Researcher: The site on this DUF2336 domain-containing protein from Phyllobacteriaceae is rich in arginines, with acidic and nonpolar residues among them. A binder has to accommodate both their charged tips and their hydrocarbon stems. Ours is a 63-residue minibinder with two helices.

The target sequence is: MTNDRIALMLHQNAERFARLRAPSPEDRARFEKQLLENIDLVSDEHLRAIAGTLAPLETTPLEVAHFLCEVEETIAAPFIARSAVLDDQILLDIIARHGAGARTRAIARRRALSGPVRAGLRTLEDPAIDRALELRQTARPSEPAGTPGQPRGTIAQRLDAEVLGQVATLAGIESRPLFETALADSTGLSMTSARILCDDPTSRNFLFALRFMGFSDKQALSVFKGLAPDLATDDDVEERFREAYRLVTSSEAAQRVRGWQLDEIRSLATLQPASQDEPPSQERQRGAA

The starting binder is: MSVEEFLHWLSDELVLLDIEIQRLRERYPGNREVQEILDEAELFVFRMRLEVSERIREEERRR

The two are predicted to dock like this:
Amino acid sequence: MTNDRIALMLHQNAERFARLRAPSPEDRARFEKQLLENIDLVSDEHLRAIAGTLAPLETTPLEVAHFLCEVEETIAAPFIARSAVLDDQILLDIIARHGAGARTRAIARRRALSGPVRAGLRTLEDPAIDRALELRQTARPSEPAGTPGQPRGTIAQRLDAEVLGQVATLAGIESRPLFETALADSTGLSMTSARILCDDPTSRNFLFALRFMGFSDKQALSVFKGLAPDLATDDDVEERFREAYRLVTSSEAAQRVRGWQLDEIRSLATLQPASQDEPPSQERQRGAA
Amino acid sequence: MSVEEFLHWLSDELVLLDIEIQRLRERYPGNREVQEILDEAELFVFRMRLEVSERIREEERRR
């Protein structure tokens, strides 16, 4: 309990540090000392969150960045892939110290790679790294792959529906806000509507949203268990969820989601919270169809 | 969650997926069919990460 409070406080300190526009050398030194002196009290969950907060910052103290590059690879690799403070020398040191592996594959996936770092990565003779380097030269990020039947949105237009479903399934298990965002992007609904749907995961409206997103029966159940773990401990509730989901067709789901999209164009009030037992958008005669 | 926060989170999840793909390669080293499936998955994850990275750059420019 006390260690969890300390870890939460350290994460809050990282977020406060991230909001500083121009941290002084004293601010950096204080944050660095507080974090590194207490790091043994920080769980991997909190350390992952701290790394995520710090990665986009150009102001992250270098000793903290060095430490984060050396932690467990599922924390270190994402940090290395997008950290703003890792210069060529640090990246080359990681290549020399670790050789081929998750960390150096993360380097290969950084937004920009200098010639020296690219050359260093090639010395590892790792097929995954070499493939990544060749794909960077031939990649054409200007045109989305085309996602059949997917609604238009920012990121959803650029992602394959099956991979988005896999990401959304993982997000439903690990992060409700991320799942809400994925649902909104996939369906073309507002974040308010996505949150309302996720507030009542036993509703038929939620099942229509899952079917529209293309989830298999197993994926849908996994998301349900992540969003409502207390309800999912009951085998009867789980079985009813599976039976209800099997009865929802893709055609019916598409029709319902389209109705919700049109209702949102007219009014936010049209999308009454699902927690009120009835979604109003499905029961109304909408002229926007 | 803001669009920028979502893109950063998605970027991290794609790195984690790549780690799992490489772990699976090591688990099935002699199975050519599995390796070909993993090659396709890796390519798709890589393309997604490039798109996400480009979108993050665009969001940073709007600031």
């Amino acid at each position: 309990m006390t260690n969890d409070r300390i870890a939460l406080m350290l994460h809050q300190n990282a977020e406060r540090f991230a909001r500083l526009r121009a941290p002084s050398p004293e601010d950096r030194a204080r944050f660095e000392k507080q974090l590194l002196e207490n790091i043994d009290l920080v769980s991997d969950e909190h350390l992952r969150a701290i790394a995520g907060t710090l990665a986009p910052l150009e102001t992250t103290p270098l000793e903290v960045a060095h430490f984060l590059c050396e932690v467990e690879e599922t924390i270190a690799a994402p940090f290395i892939a997008r950290s703003a403070v890792l210069d060529d020398q640090i990246l080359l040191d990681i290549i020399a110290r670790h050789g081929a592996g998750a960390r150096t594959r993360a380097i290969a996936r950084r937004r920009a790679l200098s010639g020296p770092v690219r050359a260093g990565l090639r010395t590892l003779e790792d097929p995954a790294i070499d493939r990544a380097l060749e794909l960077r030269q031939t990649a054409r990020p200007s045109e989305p792959a085309g996602t059949p039947g997917q609604p238009r949105g920012t990121i959803a237009q650029r992602l394959d529906a099956e991979v988005l479903g896999q990401v959304a399934t993982l997000a439903g298990i690990e992060s409700r806000p991320l799942f809400e965002t994925a649902l909104a992007d996939s369906t073309g609904l507002s974040m308010t509507s996505a949150r309302i749907l996720c507030d009542d995961p036993t509703s038929r409206n939620f099942l229509f949203a899952l079917r529209f997103m293309g989830f298999s029966d197993k994926q849908a159940l996994s998301v349900f268990k992540g969003l409502a773990p207390d309800l999912a401990t009951d085998d009867d509730v789980e079985e009813r969820f599976r039976e209800a989901y099997r009865l929802v067709t893709s055609s019916e789901a598409a029709q319902r989601v389209r109705g919700w999209q049109l209702d949102e164009i007219r009014s936010l009030a049209t999308l009454q919270p699902a927690s009120q037992d009835e979604p109003p958008s499905q029961e109304r005669q909408r002229g926007a169809a | 969650m803001s669009v920028e926060e979502f893109l950063h989170w998605l970027s991290d999840e794609l790195v984690l997926l790549d780690i799992e793909i490489q772990r699976l390669r090591e688990r099935y080293p002699g199975n050519r069919e599995v390796q070909e499936i993993l090659d396709e998955a890796e390519l798709f994850v890589f393309r997604m990460r490039l798109e996400v990275s480009e979108r993050i750059r665009e969001e940073e420019r709007r600031r």

Modeller: All the structures and binding effects here come from computation, not measurement. Each design is compared with the reference, meaning the best design so far.

Researcher: Is S to R at position 11 likely to make the binder stickier toward the target?

Modeller: No, it is predicted to be less sticky. S11, on the binder's first helix, just grazes the target's R82. The new design has no reliable pose, so its contacts are unknown, but a long, positive side chain could crowd or repel R82. Serine stays.

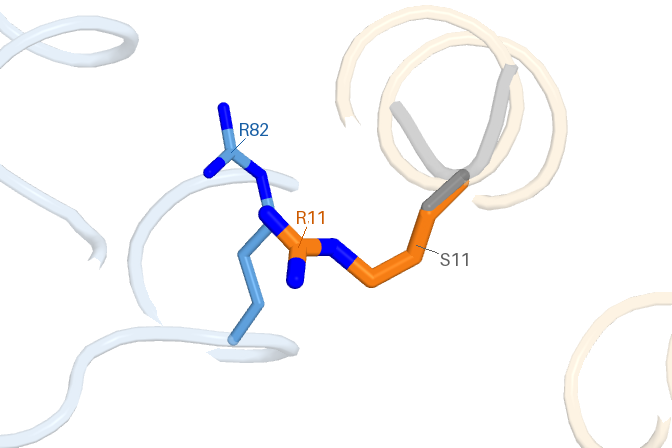
S to R at position 11, overlaid on the reference pose, with the old side chain gray, the new one orange and the target's R82 blue. Each close-up shows one of several predicted models, with close polar atoms joined by dashes; the text counts only contacts that most of the models share.

Researcher: Is binding impaired by R to Q at position 25?

Modeller: Yes, predicted binding is impaired. The binder's R25, on the first helix, lies near the target's R131, so a neutral glutamine might be expected to relieve repulsion. Yet this design cannot be placed with confidence, and the old contact doesn't explain the loss. R25 is retained.

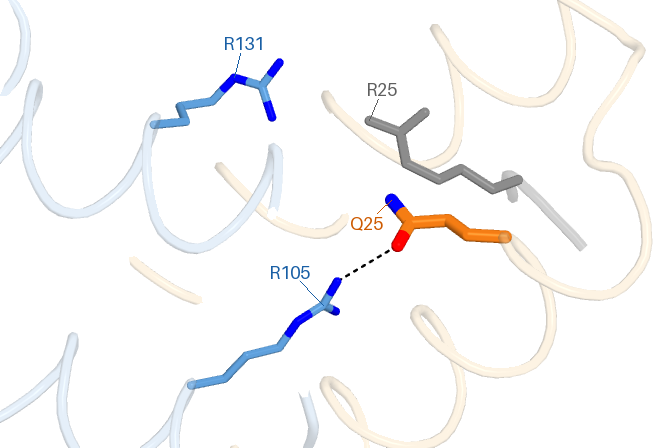
R to Q at position 25, with the target's R105 and R131.

Researcher: How does R to D at position 23 affect the binder's recognition of the target?

Modeller: Recognition suffers in the prediction. R23, on the binder's first helix, forms a salt bridge with the target's E73. Where the aspartate would sit is uncertain, but reversing the charge probably turns attraction into repulsion at this acidic patch. The reference is unchanged.

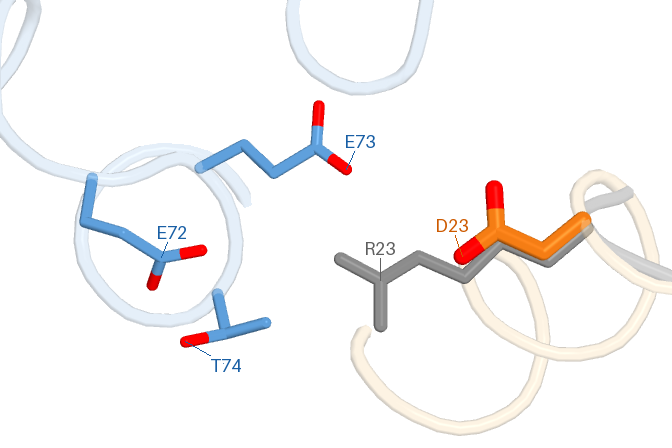
R to D at position 23, overlaid on the reference pose beside the target's E72, E73 and T74.

Researcher: Would E to L at position 42 make the binder stickier?

Modeller: No, the expected binding is weaker. From the binder's second helix, E42 makes salt bridges with the target's R109 and R131. No dependable pose emerges with leucine, which cannot pair with either charge, and that plausibly accounts for the loss. Glutamate stays.

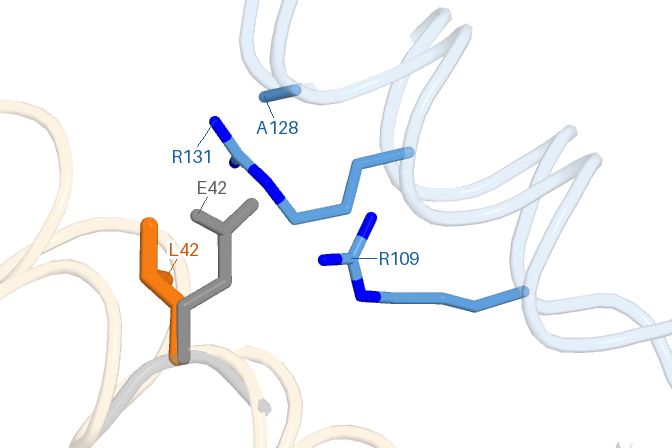
E to L at position 42, overlaid on the reference pose with the target's R109, A128 and R131.

Researcher: Does R to K at position 57 impair binding?

Modeller: No, modelled binding is preserved. Arginine and lysine at this second-helix position both rest against the target's R111, so either long side chain seems to serve. The pose shifts: the binder's E42 and F46 lose their contacts with the target's R109, and its R49 comes near that residue's like charge. With no clear gain, R57 remains.

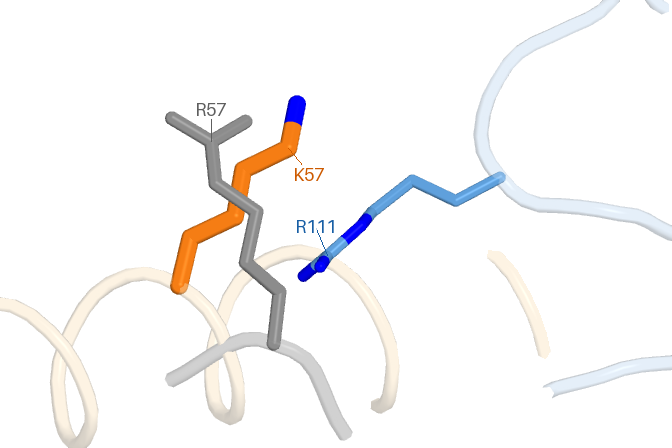
R to K at position 57, beside the target's R111.

Researcher: Could you help me understand the effect of R to F at position 49 on recognition?

Modeller: Predicted recognition improves greatly. R49, on the binder's second helix, lies against the target's R109 and hydrogen-bonds to its backbone. Phenylalanine gives up that bond but keeps the packing. An aromatic ring suits an arginine neighbour and brings no competing positive charge, which may explain the gain.

The pose also moves. The binder's D18 and R23 gain salt bridges to the target's R105 and E72, respectively, while its H8 loses a hydrogen bond to the target's R82 and its E42 loses the bridge to R109. This design becomes the reference.

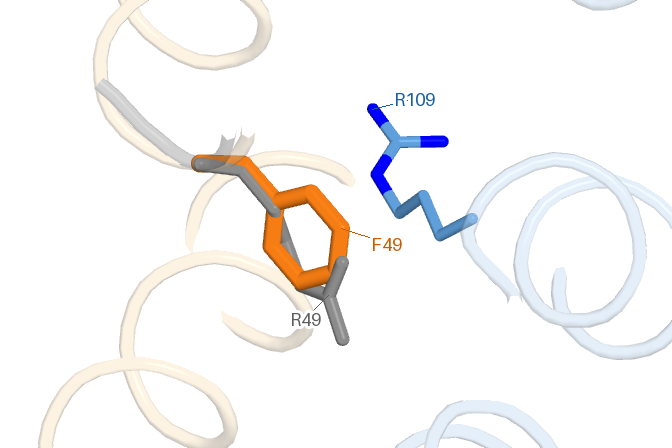
R to F at position 49 beside the target's R109, with the old binder overlaid on the new pose.

Researcher: Is S to W at position 53 likely to make this reference stickier?

Modeller: No, predicted stickiness is about the same. S53, on the binder's second helix, has no lasting contact with the target. Tryptophan reaches the target's R82 and R111 and hydrogen-bonds to the backbone of R109. However, the binder shifts and its D12 stops packing against R82, possibly offsetting those additions. The reference keeps serine.

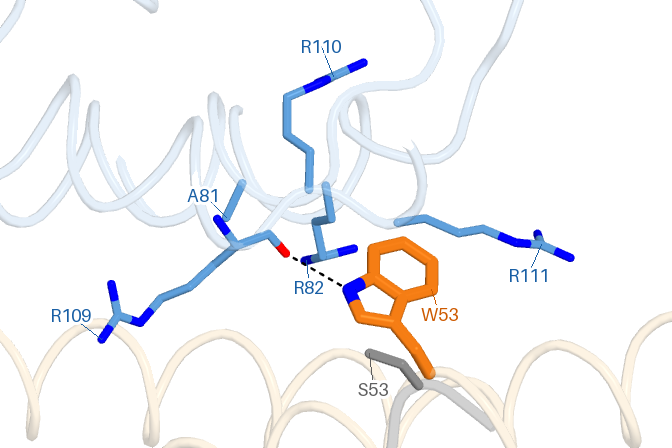
S to W at position 53, overlaid in the new pose with the target's A81, R82, R109, R110 and R111.

Researcher: Is binding impaired by F to M at position 6?

Modeller: No, it is predicted to hold. F6, early in the binder's first helix, leans on the target's P177, whereas methionine finds no consistent partner. That suggests the proline contact contributes little. The replacement is not carried forward.

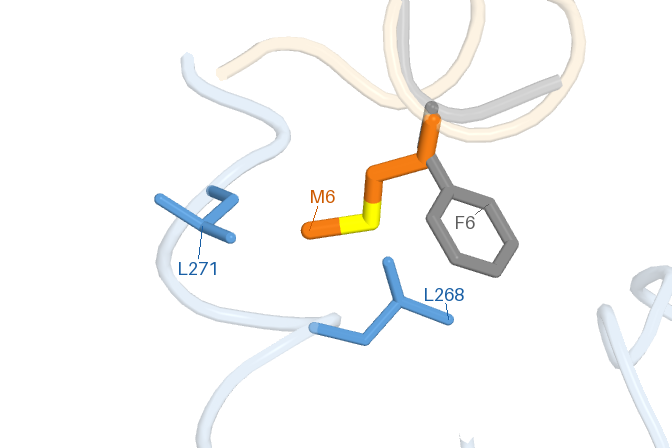
F to M at position 6, overlaid in the new pose with the target's L268 and L271.

Researcher: What does F to N at position 46 do to recognition?

Modeller: Computed recognition improves. F46, on the binder's second helix, sits against the target's R109, A132, L135 and R136. The smaller asparagine keeps the A132 contact and makes a hydrogen bond to R109. Its amide oxygen can accept a bond from arginine, which may suit this spot better than a bulky ring.

The binder also resettles, so the benefit may not be wholly local. Its H8, I19 and A41 now meet the target's P56, E73 and V167, respectively. Its D12 and L16 stop packing against the target's R82 and P78, and its R23 loses the bridge to the target's E72. This is the new reference, carrying N46 and F49.

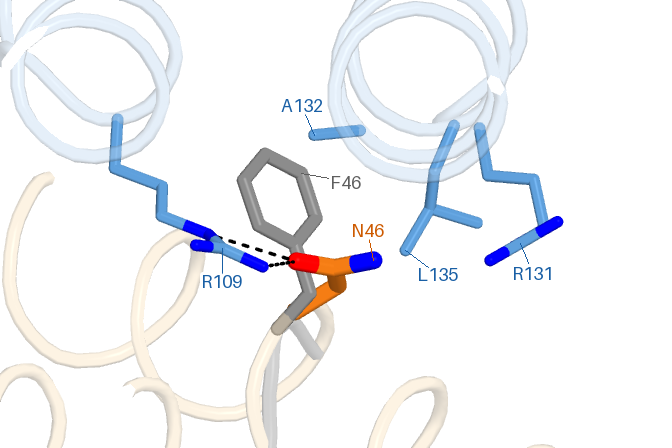
F to N at position 46, overlaid in the new pose with the target's R109, R131, A132 and L135.

Researcher: Is the binder likely to be stickier with E to R at position 20?

Modeller: No, binding is expected to stay much the same. E20, on the binder's first helix, hydrogen-bonds to the target's S175 and touches L178, while arginine makes no persistent contact. As the pose shifts, the binder's L17, Y28 and A41 also lose contacts with the target's L178, E174 and V167. These interactions appear dispensable, but the replacement offers no advantage, so E20 stays.

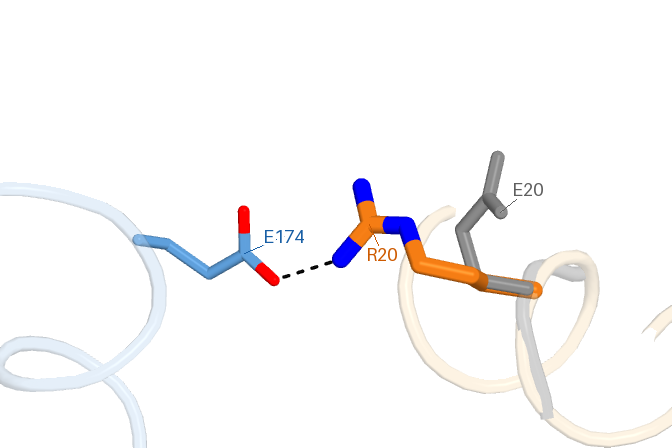
E to R at position 20, overlaid in the new pose with the target's E174.

Researcher: Does H to Y at position 8 impair binding?

Modeller: No, computed binding is preserved. Either ring on the binder's first helix lies against the target's P56 and R82, so they seem to do the same job. The binder moves, and its Y28 and A41 lose their contacts with the target's E174 and V167, at no evident cost. Histidine is kept.

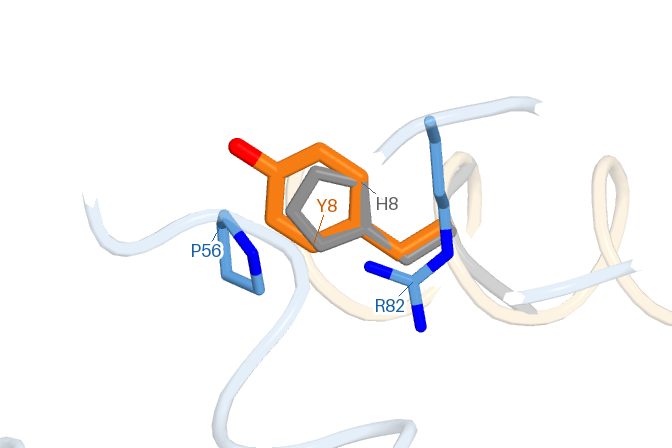
H to Y at position 8, overlaid in the new pose with the target's P56 and R82.

Researcher: How does S to W at position 53 affect recognition in the current reference?

Modeller: Recognition is predicted to improve. Here the binder's S53 already touches the target's R111. Tryptophan spreads across the target's R82, R110 and R111 and hydrogen-bonds to the backbone of R109. Its broad ring offers a surface for arginines, and its ring NH can donate a hydrogen bond. In the shifted pose, the binder's A41 and I56 leave the target's V167 and R111, and its R57 comes near R111's like charge.

The earlier design with this tryptophan differs only in having F46, so the benefit appears to depend on N46, perhaps through how the second helix sits. W53 joins the reference.

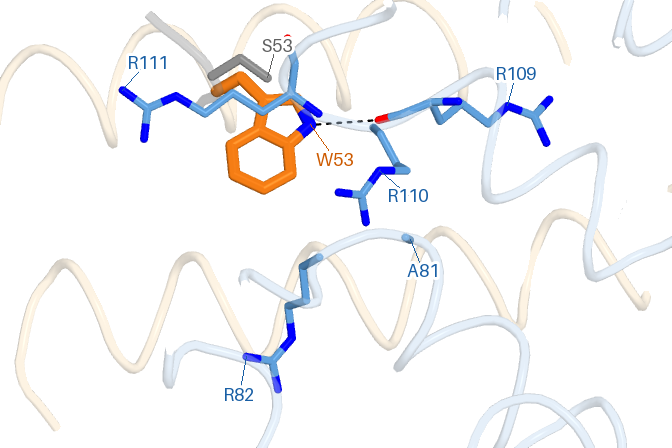
S to W at position 53, with the target's A81, R82, R109, R110 and R111.

Researcher: Would M to E at position 48 make the binder stickier?

Modeller: No, modelled stickiness is essentially unchanged. The pose shifts, but neither side chain at this second-helix position keeps hold of the target. A negative charge without a partner apparently adds little, even against an arginine-rich site. Methionine remains.

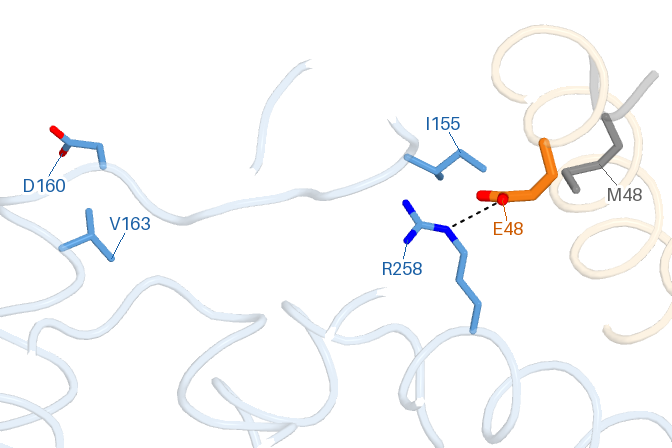
M to E at position 48, with the target's I155, D160, V163 and R258.

Researcher: Is binding impaired by L to P at position 17?

Modeller: Yes, predicted binding is severely impaired. L17, midway along the binder's first helix, rests on the target's L170, whereas proline meets the target's P177 and T181. Proline lacks the backbone NH that a helix relies on, so it probably distorts this one.

In the altered pose, the binder's H8, D12 and D18 lose their packing against the target's P56, P78 and R105. New contacts from its E13, I21 and N46 to the target's M191, L178 and L135 evidently don't compensate. Leucine stays.

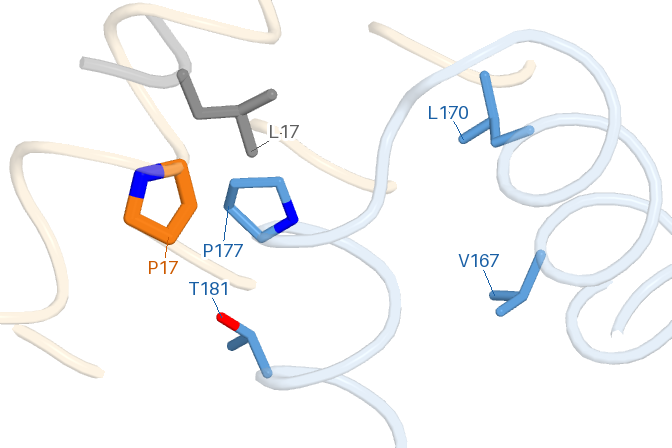
L to P at position 17, with the target's V167, L170, P177 and T181.

Researcher: What is the effect of R to K at position 47 on recognition?

Modeller: Predicted recognition looks essentially the same. Although the pose moves, both side chains only brush the target's L135 from the binder's second helix. Keeping the charge at such a marginal contact plausibly changes little, and R47 is retained.

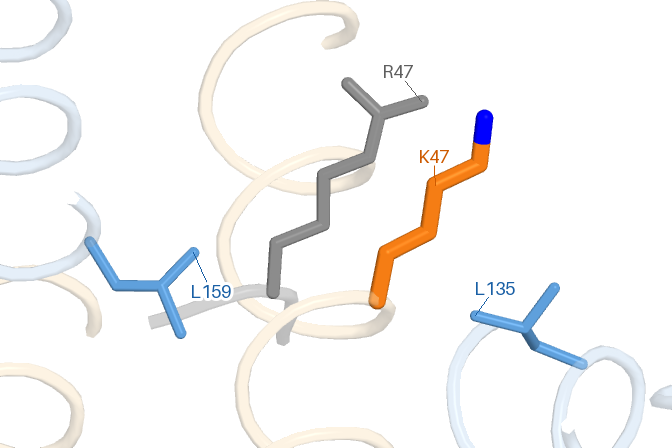
R to K at position 47, with the target's L135 and L159.

Researcher: Which design is best overall?

Modeller: The one combining F to N at position 46, R to F at position 49 and S to W at position 53. It is predicted to bind far better than the start, with a confidently modelled interface.

Its sequence is: MSVEEFLHWLSDELVLLDIEIQRLRERYPGNREVQEILDEAELFVNRMFLEVWERIREEERRR

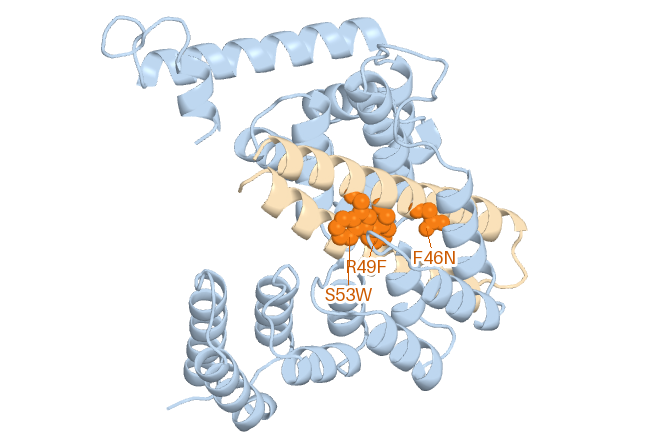
The whole final complex, with the target pale blue, the binder pale orange and the side chains that differ from the start as orange spheres.

Researcher: What does this target want from a binder?

Modeller: Around the target's R109 to R111, the predictions favor neutral side chains that get along with arginine: a small hydrogen-bonding amide at binder position 46, an aromatic ring at 49 and, alongside that amide, tryptophan at 53.

They also favor matched charges. The binder's acidic D12 pairs with the target's R82, D18 with R105 and R109, E42 with R131, and E60 with R111, while its basic R23 pairs with the target's E73. The binder's V15, L16, L17, I19, L43 and L50 supply nonpolar packing, and histidine or tyrosine serves at position 8. Many of these roles rest on modelled contacts alone.

The predictions argue against proline at binder position 17 above all, and also against arginine at 11, aspartate at 23, leucine at 42 and, for reasons the contacts leave open, glutamine at 25.